Side-chain swaps in an antibody Fv against Salinibacter precorrin-4 methylase

The site on precorrin-4 methylase from Salinibacter poses a mixed chemical problem. Its strands place acidic and basic side chains beside hydrophobic ones, next to a glycine-proline loop. A binder has to cover the nonpolar surface without leaving buried charges or backbone groups unpaired.

Target sequence: MGLIAGAKAPAQAQDASASFANIIVDREGPVFTICPIYALPDTAVASATELRYELTIEQVGISTARSRQSGSFVPEPGRTDTLSTVRIGGPADRLHIHLLVRRGDQIVEEVEEIVQDEDLSMPE

Starting Fv: VH: QVQLQQPGTDLVKPGASVKLSCKASGYTFMSVRMHWVKQRPGQGLEWIGNIFTFLESTNQNEKFKNKATLTVDKSSSTAYMHLSSLTSEDSAVYYCAIQHYYLRYWGQGTTLTVSS VL: DIVMTQSQKFMSTSVGDRVSVTCKASQNVGKYLAWYQQKPGQSPKALIYSASKRYSGVPDRFTGSGSGTDFTLTISDVQSEDLTEYFCEQYYSTTYTFGGGTKLEIK

Structure prediction before any mutation:
């Protein structure tokens, strides 16, 4: 299941203090919807600290396409922030998705997801 | 292990409404697309619609746009289908099925009987 | 909507035979085609995705083929438990559609 393909059960059984960033991927036929998220637990201390993200998507098929997006957000305890919603169309053999979250110049979260046809097959 | 729990039967009167449930376990509910499928006795499968659990965005068969409303409750990992203005033609088995990428896992179905 | 046609509603076969169930799409769906098996009183069971890839646990005697508009599920060395109903489904469009089904019966 997606648990095996990259960060699926990705947030499951992980140390909550280790990673609040994740990449949600949906596929309908030839279209991917990619949602980088940041989920601060409700037990976290609110700090009003602005964070920045950079999302890079490399779509590999007959040719290679790259896109980059970035933005700022202020995380809040108990809330899941959807940082972006990106739709990538057309047939693809592989997606490389990279999400970087920074506080100032410091990288605080880095998530990479690689989605391939083989990784989209049945679990185990 | 993905499991989808659906009530086995429901009996309702014509004109009433019903809310069918589908509870997911053994899988991260946040990143799946939940499908609903109708099957009348002795007939084939008819796709009703789906909902992407994270964004709660839907695709729906036009035939069912005024009949079925799809929702999710992320906190309980449960998808719902509300059927309105029930008639005998709504008597069927209703399946839910999880989609993650190409993966499909089906529930056991709820047999809905609409009878006066 | 993309119409999926399974032209044979019933097919007769014998244990040990090779049988092919066909499915035709009203427009090009690429390889976004699945096959399901459904036994009486049970929910559908996924057999094939991407036109030709078997789900885990599906026996090798089930082979999917085709792309575009014409698809075939071939069952080699038919077993008694295979004498049931088969559906195709396209998932290219955001409006998903199933074929009408093909029931395999003992000859």
């Amino acid at each position: 299941m997606g648990l095996i393909a990259g960060a699926k059960a990705p947030a499951q059984a992980q140390d909550a203090s280790a990673s609040f960033a994740n990449i949600i991927v949906d596929r309908e036929g030839p279209v991917f919807t990619i949602c980088p998220i940041y989920a601060l637990p409700d037990t976290a201390v609110a700090s009003a600290t602005e964070l920045r993200y950079e999302l890079t998507i490399e779509q590999v098929g007959i040719s290679t396409a790259r896109s980059r997006q970035s933005g700022s957000f202020v995380p809040e305890p108990g809330r899941t922030d959807t940082l972006s919603t990106v739709r990538i169309g057309g047939p693809a053999d592989r997606l490389h998705i990279h999400l970087l979250v920074r506080r100032g110049d410091q990288i605080v979260e880095e998530v990479e997801e690689i989605v391939q046809d083989e990784d989209l097959s049945m679990p185990e | 292990q993905v499991q989808l729990q659906q009530p086995g039967t429901d009996l309702v009167k014509p004109g009433a409404s019903v809310k069918l449930s589908c509870k997911a376990s053994g899988y991260t509910f946040m990143s799946v697309r939940m499908h609903w499928v109708k099957q009348r006795p002795g007939q084939g499968l008819e796709w009703i619609g789906n909902i992407f659990t994270f964004l709660e965005s839907t695709n729906q068969n036009e035939k069912f746009k005024n009949k079925a409303t799809l929702t999710v409750d992320k906190s309980s990992s449960t998808a719902y289908m509300h059927l309105s203005s029930l008639t005998s033609e709504d008597s069927a088995v209703y399946y839910c099925a999880i989609q993650h990428y190409y993966l499909r896992y089906w529930g056991q179905g709820t047999t809905l009987t609409v009878s006066s | 909507d993309i119409v999926m046609t399974q032209s044979q509603k019933f097919m007769s076969t014998s244990v040990g035979d090779r049988v092919s169930v066909t499915c035709k799409a009203s427009q090009n769906v690429g390889k976004y085609l699945a096959w399901y098996q459904q036994k009486p009183g049970q929910s559908p069971k996924a057999l094939i995705y991407s036109a030709s890839k078997r789900y885990s646990g599906v026996p090798d005697r089930f082979t999917g083929s085709g792309s575009g508009t014409d698809f075939t599920l071939t069952i080699s060395d038919v077993q008694s438990e295979d004498l049931t109903e088969y559906f195709c489904e396209q998932y290219y469009s955001t409006t998903y559609t199933f074929g009408g089904g093909t029931k395999l019966e003992i000859k």

All structures and outcomes below are computed predictions, and none has been tested experimentally. Numbering is sequential along each chain and follows no antibody scheme. Binder residues are marked heavy or light, and unmarked residues belong to the target. Each mutant is made from and compared with the baseline, the best design so far, which is initially the starting Fv.

1. With heavy Y27F in place, the binder appears to roughly match the baseline in predicted binding. This CDR-H1 tyrosine has no steady target contact, whereas phenylalanine rests against M122. Heavy V2 also reaches M122, and heavy T28 gains packing and a backbone hydrogen bond with P123. The added contacts bring no clear benefit, and the swap is not kept.

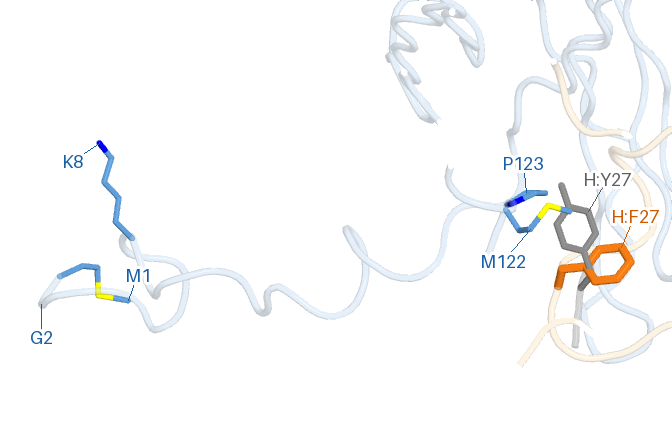
Heavy Y27F near target K8, M122 and P123, with the old side chain gray, the new one orange and target residues blue. Only one of the repeated predictions is pictured each time, with dashes for its possible hydrogen bonds; the description keeps to bonds found in a majority of the models.

2. The light K53R mutant shows essentially unchanged predicted binding. Lysine at this CDR-L2 position grazes D117, and arginine grazes E118 instead. Both offer a positive charge at the edge of an acidic patch, which may explain their equivalence. Lysine stays.

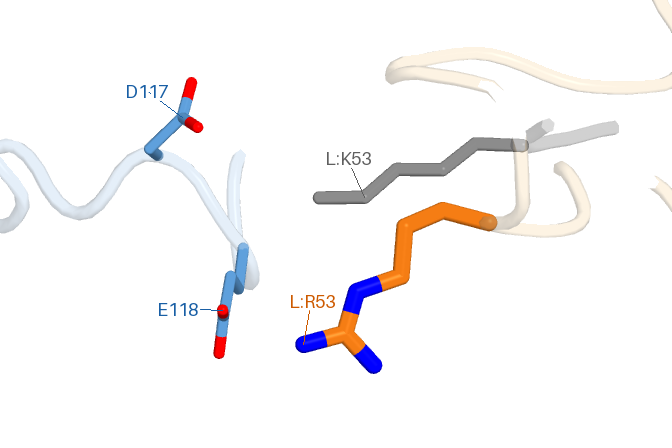
Light K53R beside target D117 and E118.

3. Computed for heavy F52Y: weaker binding to the target. The CDR-H2 phenylalanine lies against I24 and D26, but with tyrosine the binder cannot be placed reliably. The added hydroxyl may fit poorly there, although no dependable structure confirms this. The baseline stands.

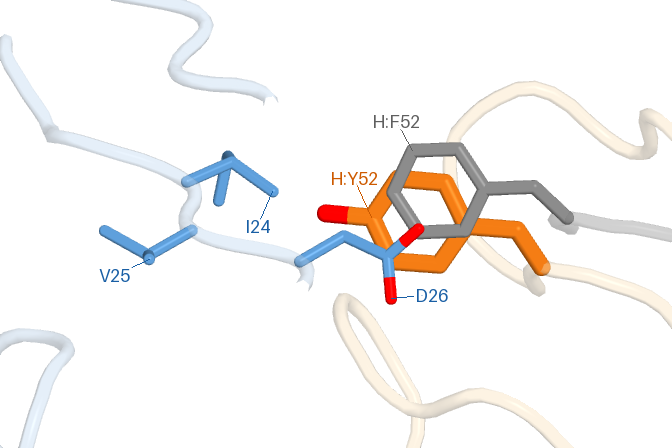
Heavy F52Y with target I24, V25 and D26.

4. Our model suggests that heavy G26S has little effect on recognition of the target. Neither glycine nor serine makes a steady contact from this part of CDR-H1, consistent with a position outside the interface. Glycine is retained.

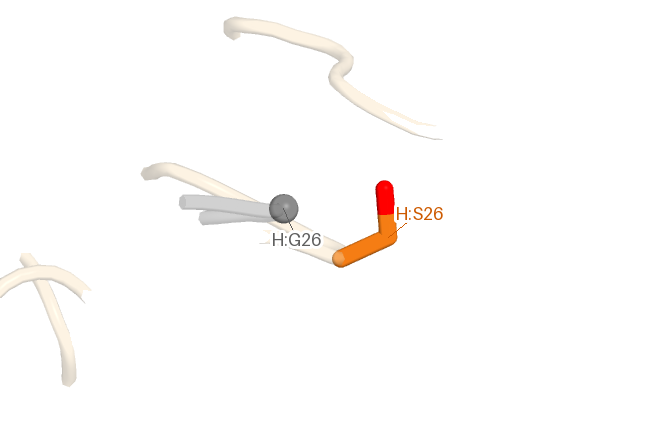
Heavy G26S, with no target residue close enough to be drawn.

5. Introduced into the baseline, light Y92N produces a predicted loss in binding. The CDR-L3 tyrosine leans on P30, while asparagine only brushes G29 and P30. The pose shifts, and light Y32 loses its packing against the same loop. Aromatic rings pair well with proline, so removing this one probably loosens the fit around the loop. The swap is dropped.

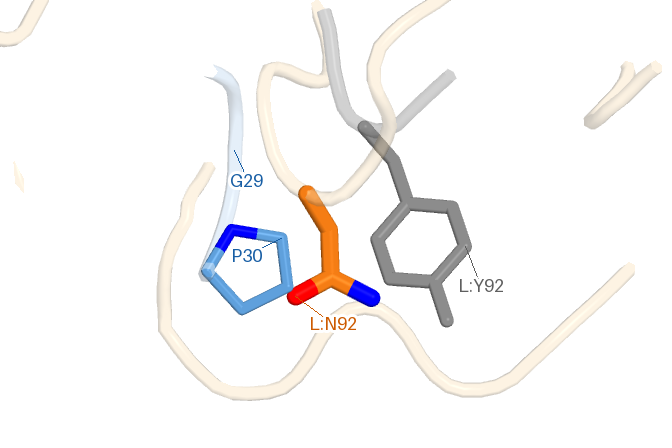
Light Y92N beside target G29 and P30.

6. The net prediction for heavy Y27F + Y101L + Y102L + L103Y is improved binding. Heavy position 27 has no steady contact before or after. In CDR-H3, heavy L101 keeps the tyrosine's contacts with V25 and V115 and exchanges L120 for D119. Heavy L102 still lies against R27 and L120 but gives up the hydrogen bond to R27, and heavy Y103 meets A7 where leucine meets M122. As the pose shifts, heavy Y105 leaves M122 and light Y32 loses its hydrogen bond to R27. The leucines may let the loop seat more comfortably, but no single swap can be credited. All four enter the baseline.

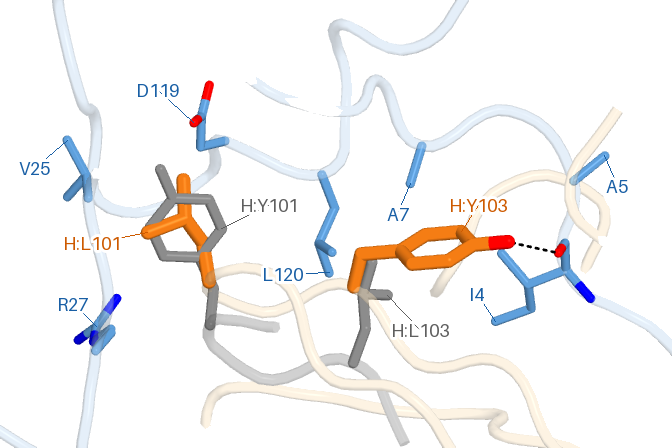
Heavy Y101L + L103Y with target residues including A7, V25, R27, D119 and L120.

7. With heavy T28V in place, the Fv is expected to bind about as well as the baseline. The CDR-H1 threonine hydrogen-bonds to the backbone of A11, while valine contacts A11 and bonds to it through its own backbone. Heavy I98 gains packing with P10, heavy L101 with I4, and heavy L102 forms a backbone hydrogen bond with G6. These additions near the target's N-terminus yield no clear advantage, so the baseline is unchanged.

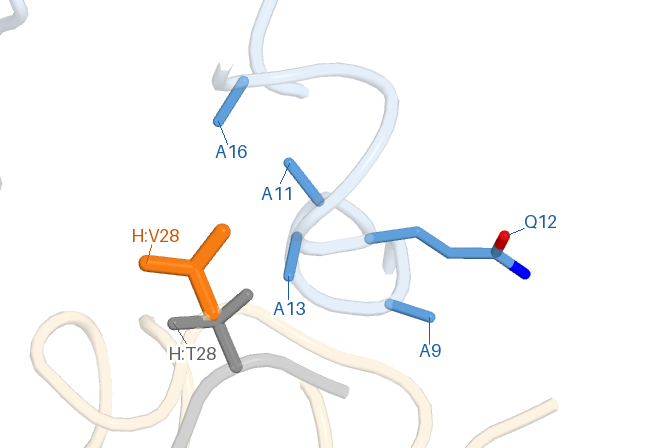
Heavy T28V near target A9, A11, Q12 and A13.

8. The heavy T28N mutant shows better predicted binding. In place of threonine's bond to the A11 backbone, asparagine hydrogen-bonds to the backbone of E124 and rests against that residue. The pose shifts, and light S50 gains a hydrogen bond to E118. The longer polar side chain may favor an arrangement that engages the target's C-terminal segment. This swap is carried forward.

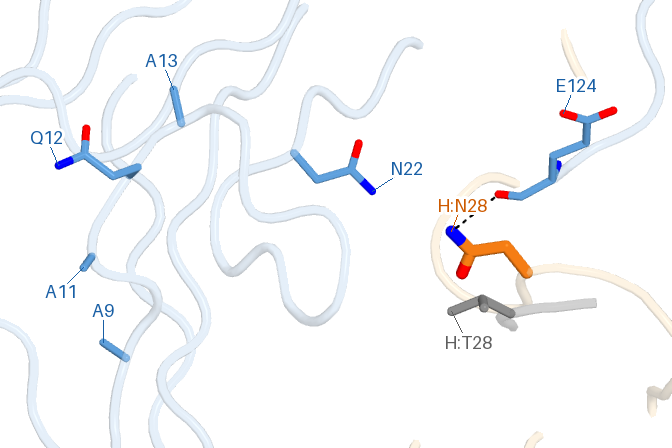
Heavy T28N with target residues including A11, N22 and E124.

9. Computed for heavy L55V + heavy L101M + light Y49G + light K53V: much weaker binding. Heavy V55 loses leucine's contact with C35, and heavy M101 touches V25, R27 and V115 instead of V115 and D119. Glycine at light framework position 49 removes packing against E118 and L120. Light V53 touches both, but cannot form lysine's salt bridge to E118. Elsewhere, heavy F54 leaves T82 and light S50 loses its bond to E118, while heavy L102 gains L120 and light Y32 bonds to R27. Depriving E118 of polar partners is a plausible cost, though the swaps cannot be separated. None is kept.

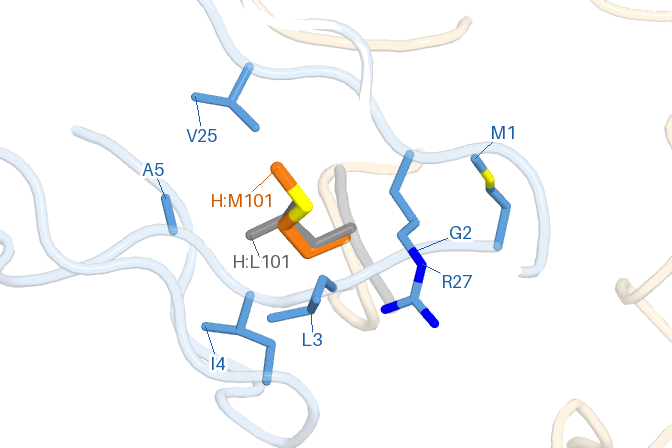
Heavy L101M near target V25, R27 and the segment from M1 to A5.

10. Our model suggests that heavy F27Y + heavy L101Y + heavy Y103L + light T94S greatly hinders recognition. Heavy Y27 adds M122 to the existing P123 contact, and heavy Y101 keeps V115 while trading D119 for V25 and R27. Heavy L103 meets only L120, whereas tyrosine spans S121, M122 and P123. Light S94 retains little of threonine's packing against E28. E118 also loses its salt bridge to light K31, packing with light Y49 and hydrogen bond to light S50. The cost may be spread over both chains, and the baseline stands.

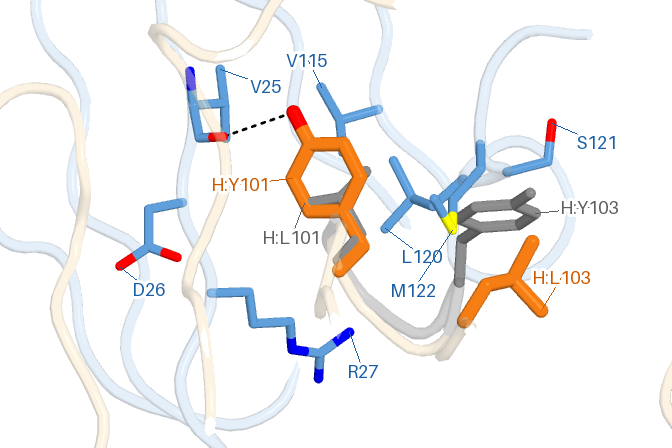
Heavy L101Y + Y103L with target residues including V25, R27, V115, L120 and M122.

11. Introduced into the baseline, heavy L101F produces a loss in computed binding. Phenylalanine keeps leucine's contacts with V115 and D119 and adds V25, R27 and F32. Heavy H100 gains a hydrogen bond to the S121 backbone, and heavy L102 reaches L120. These contacts do not explain the loss, though a rigid ring may suit the space less well. Leucine stays.

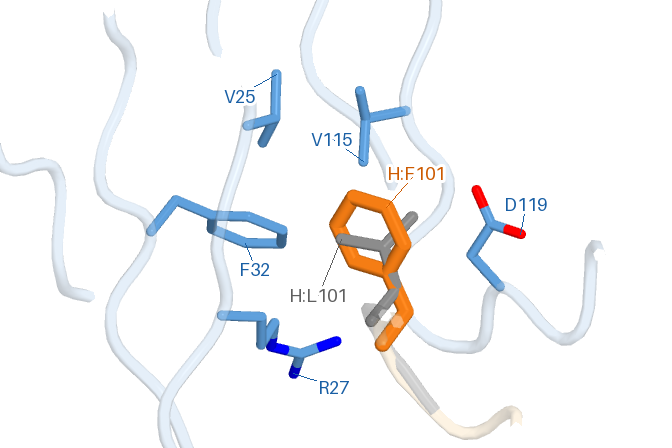
Heavy L101F among target V25, R27, F32, V115 and D119.

12. The net prediction for heavy N28H is much poorer binding. Asparagine's hydrogen bond and packing with E124 disappear, and histidine only skims N22 and I24. The pose shifts, and light Y49 and light S50 lose their contacts with E118. The bulkier ring probably cannot reproduce the amide's bonding geometry. Asparagine is retained.

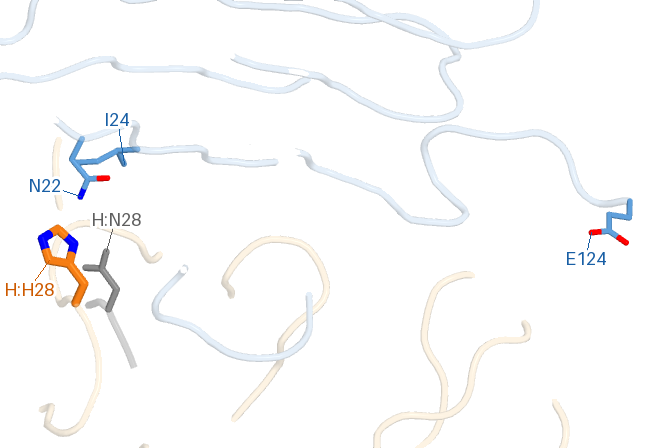
Heavy N28H with target N22, I24 and E124.

13. With heavy L55Y in place, the binder is predicted to underperform the baseline. Tyrosine preserves this CDR-H2 position's contact with C35 and adds a hydrogen bond to T82. However, neighboring heavy F54 loses C35 and T82, and light S50 loses its bond to E118. The larger side chain seems to gain its bond at its neighbor's expense, and it is not kept.

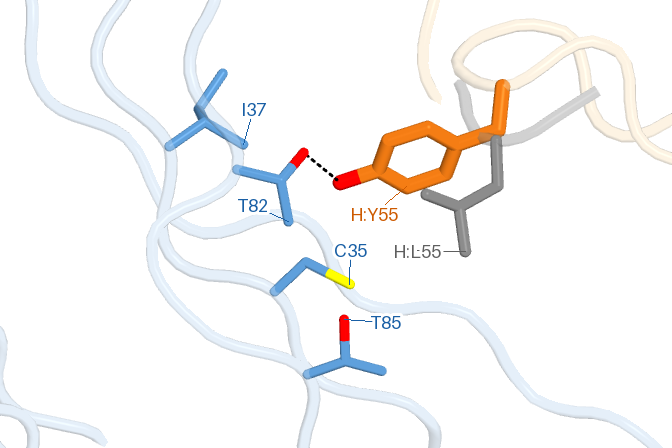
Heavy L55Y near target C35, I37, T82 and T85.

14. The heavy L102V mutant shows poorer modelled binding. In the current baseline, leucine lies against E118 and shares a backbone hydrogen bond with D119. Valine touches only L120, the pose shifts, and the bond from light S50 to E118 is lost. A shorter, beta-branched side chain may hold CDR-H3 less favorably against this segment. Leucine remains.

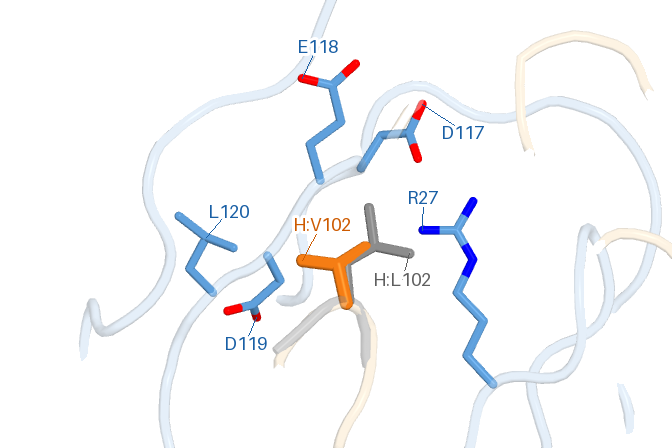
Heavy L102V with target R27 and the segment from D117 to L120.

15. Computed for heavy R33Y: far weaker binding to the target. The CDR-H1 arginine forms salt bridges with D26 and E28 and lies along E28. With tyrosine, no reliable arrangement of the complex emerges. A neutral ring cannot balance the paired carboxylates, which is the likely cause. Arginine stays.

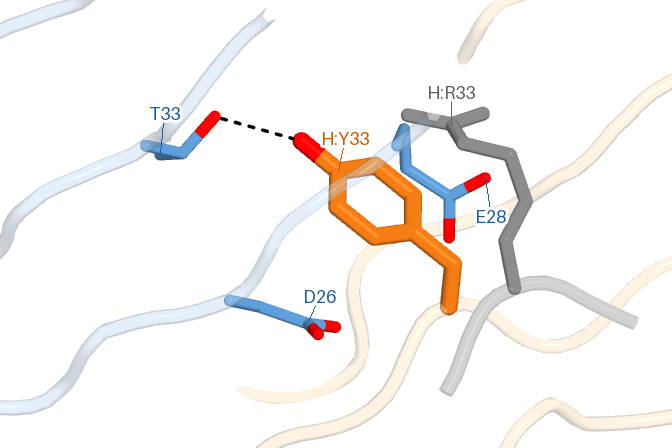
Heavy R33Y with target D26, E28 and T33.

16. Our model suggests that light Y32F hinders recognition of the target. The CDR-L1 ring still covers G29 and P30 and now touches D119, but the pose shifts. Heavy L102 moves from E118 to D117, and light K31 loses its salt bridges to both. The tyrosine has no hydrogen bond to the target in this baseline, so its own contacts do not explain the hydroxyl's value. The swap is dropped.

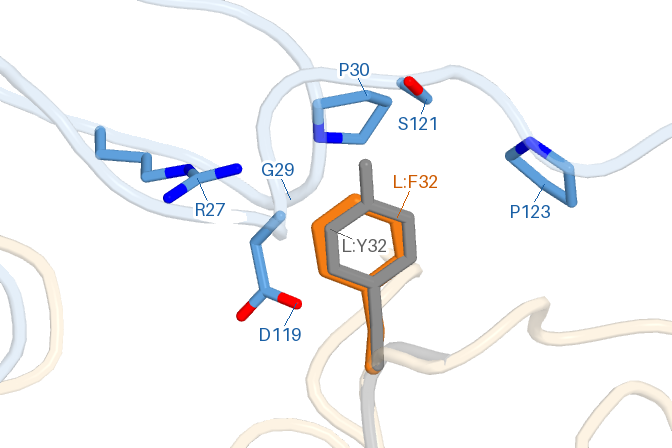
Light Y32F near target R27, G29, P30 and D119, with the old binder laid onto the new pose.

17. Introduced into the baseline, heavy F54L produces a predicted gain in binding. The CDR-H2 phenylalanine spans I24, C35, I37, T80 and T82, while leucine keeps only the hydrophobic I24, C35 and I37. Heavy S31 gains contact with I24, and light K31 loses its salt bridges to D117 and E118. The smaller side chain may fit the nonpolar patch more snugly and let CDR-H1 approach. The swap joins the baseline.

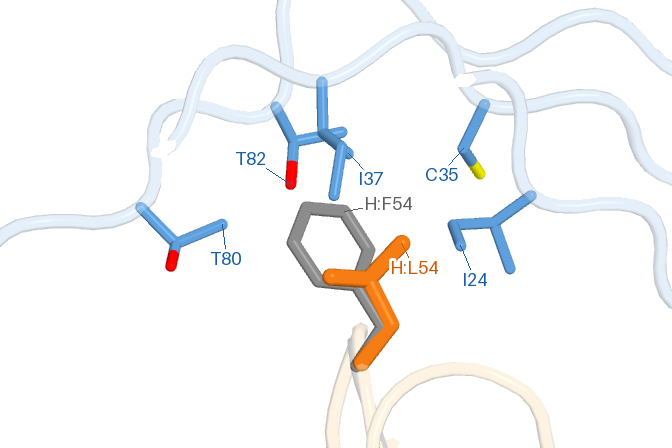
Heavy F54L among target I24, C35, I37, T80 and T82, with the old binder laid onto the new pose.

Mutant 17 is the best design overall. It carries heavy Y27F + T28N + F54L + Y101L + Y102L + L103Y and an unchanged light chain. Its predicted binding is far better than that of the starting Fv, and its interface is modelled with confidence.

Final Fv: VH: QVQLQQPGTDLVKPGASVKLSCKASGFNFMSVRMHWVKQRPGQGLEWIGNIFTLLESTNQNEKFKNKATLTVDKSSSTAYMHLSSLTSEDSAVYYCAIQHLLYRYWGQGTTLTVSS VL: DIVMTQSQKFMSTSVGDRVSVTCKASQNVGKYLAWYQQKPGQSPKALIYSASKRYSGVPDRFTGSGSGTDFTLTISDVQSEDLTEYFCEQYYSTTYTFGGGTKLEIK

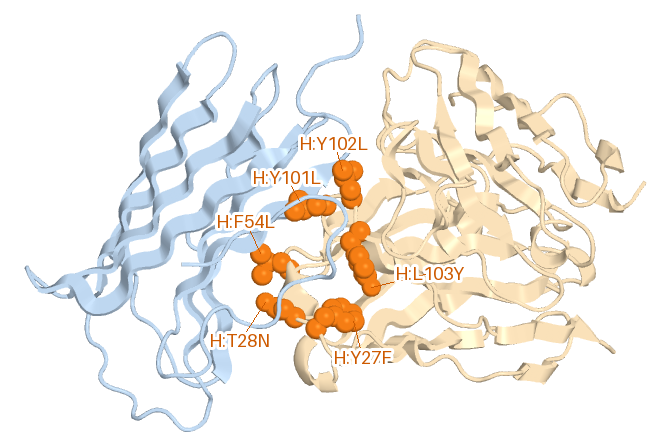
The final complex, with the target pale blue, the binder pale orange and side chains that differ from the start as orange spheres.

The predictions favor a binder centered on the target stretch from I24 to P30. Its acidic D26 and E28 call for arginine at heavy 33, supported by hydrogen bonds from heavy N59 to E28 and from heavy Q99 to the R27 backbone. The hydrophobic surface of I24, C35 and I37 suits phenylalanine at heavy 52 and leucines at heavy 54 and 55. The G29-P30 loop favors tyrosines at light 32 and 92, alongside a backbone hydrogen bond from light Y91.

In CDR-H3, leucines at heavy 101 and 102 cover V25, F32 and R27, and are favored in combination with heavy Y103. Asparagine is the preferred residue among those tried at heavy 28, although its E124 contact is not among the final design's steady ones.

The predictions argue against replacing heavy R33 with a neutral ring, placing histidine at heavy 28, or putting aromatic bulk at heavy 55 or 101. They also disfavor adding a hydroxyl at heavy 52, removing one at light 32, and shortening heavy 102 or light 92. Extra contacts, including those with the target's termini, are a poor guide on their own, and side-chain fit on the central strands and loop appears to matter more.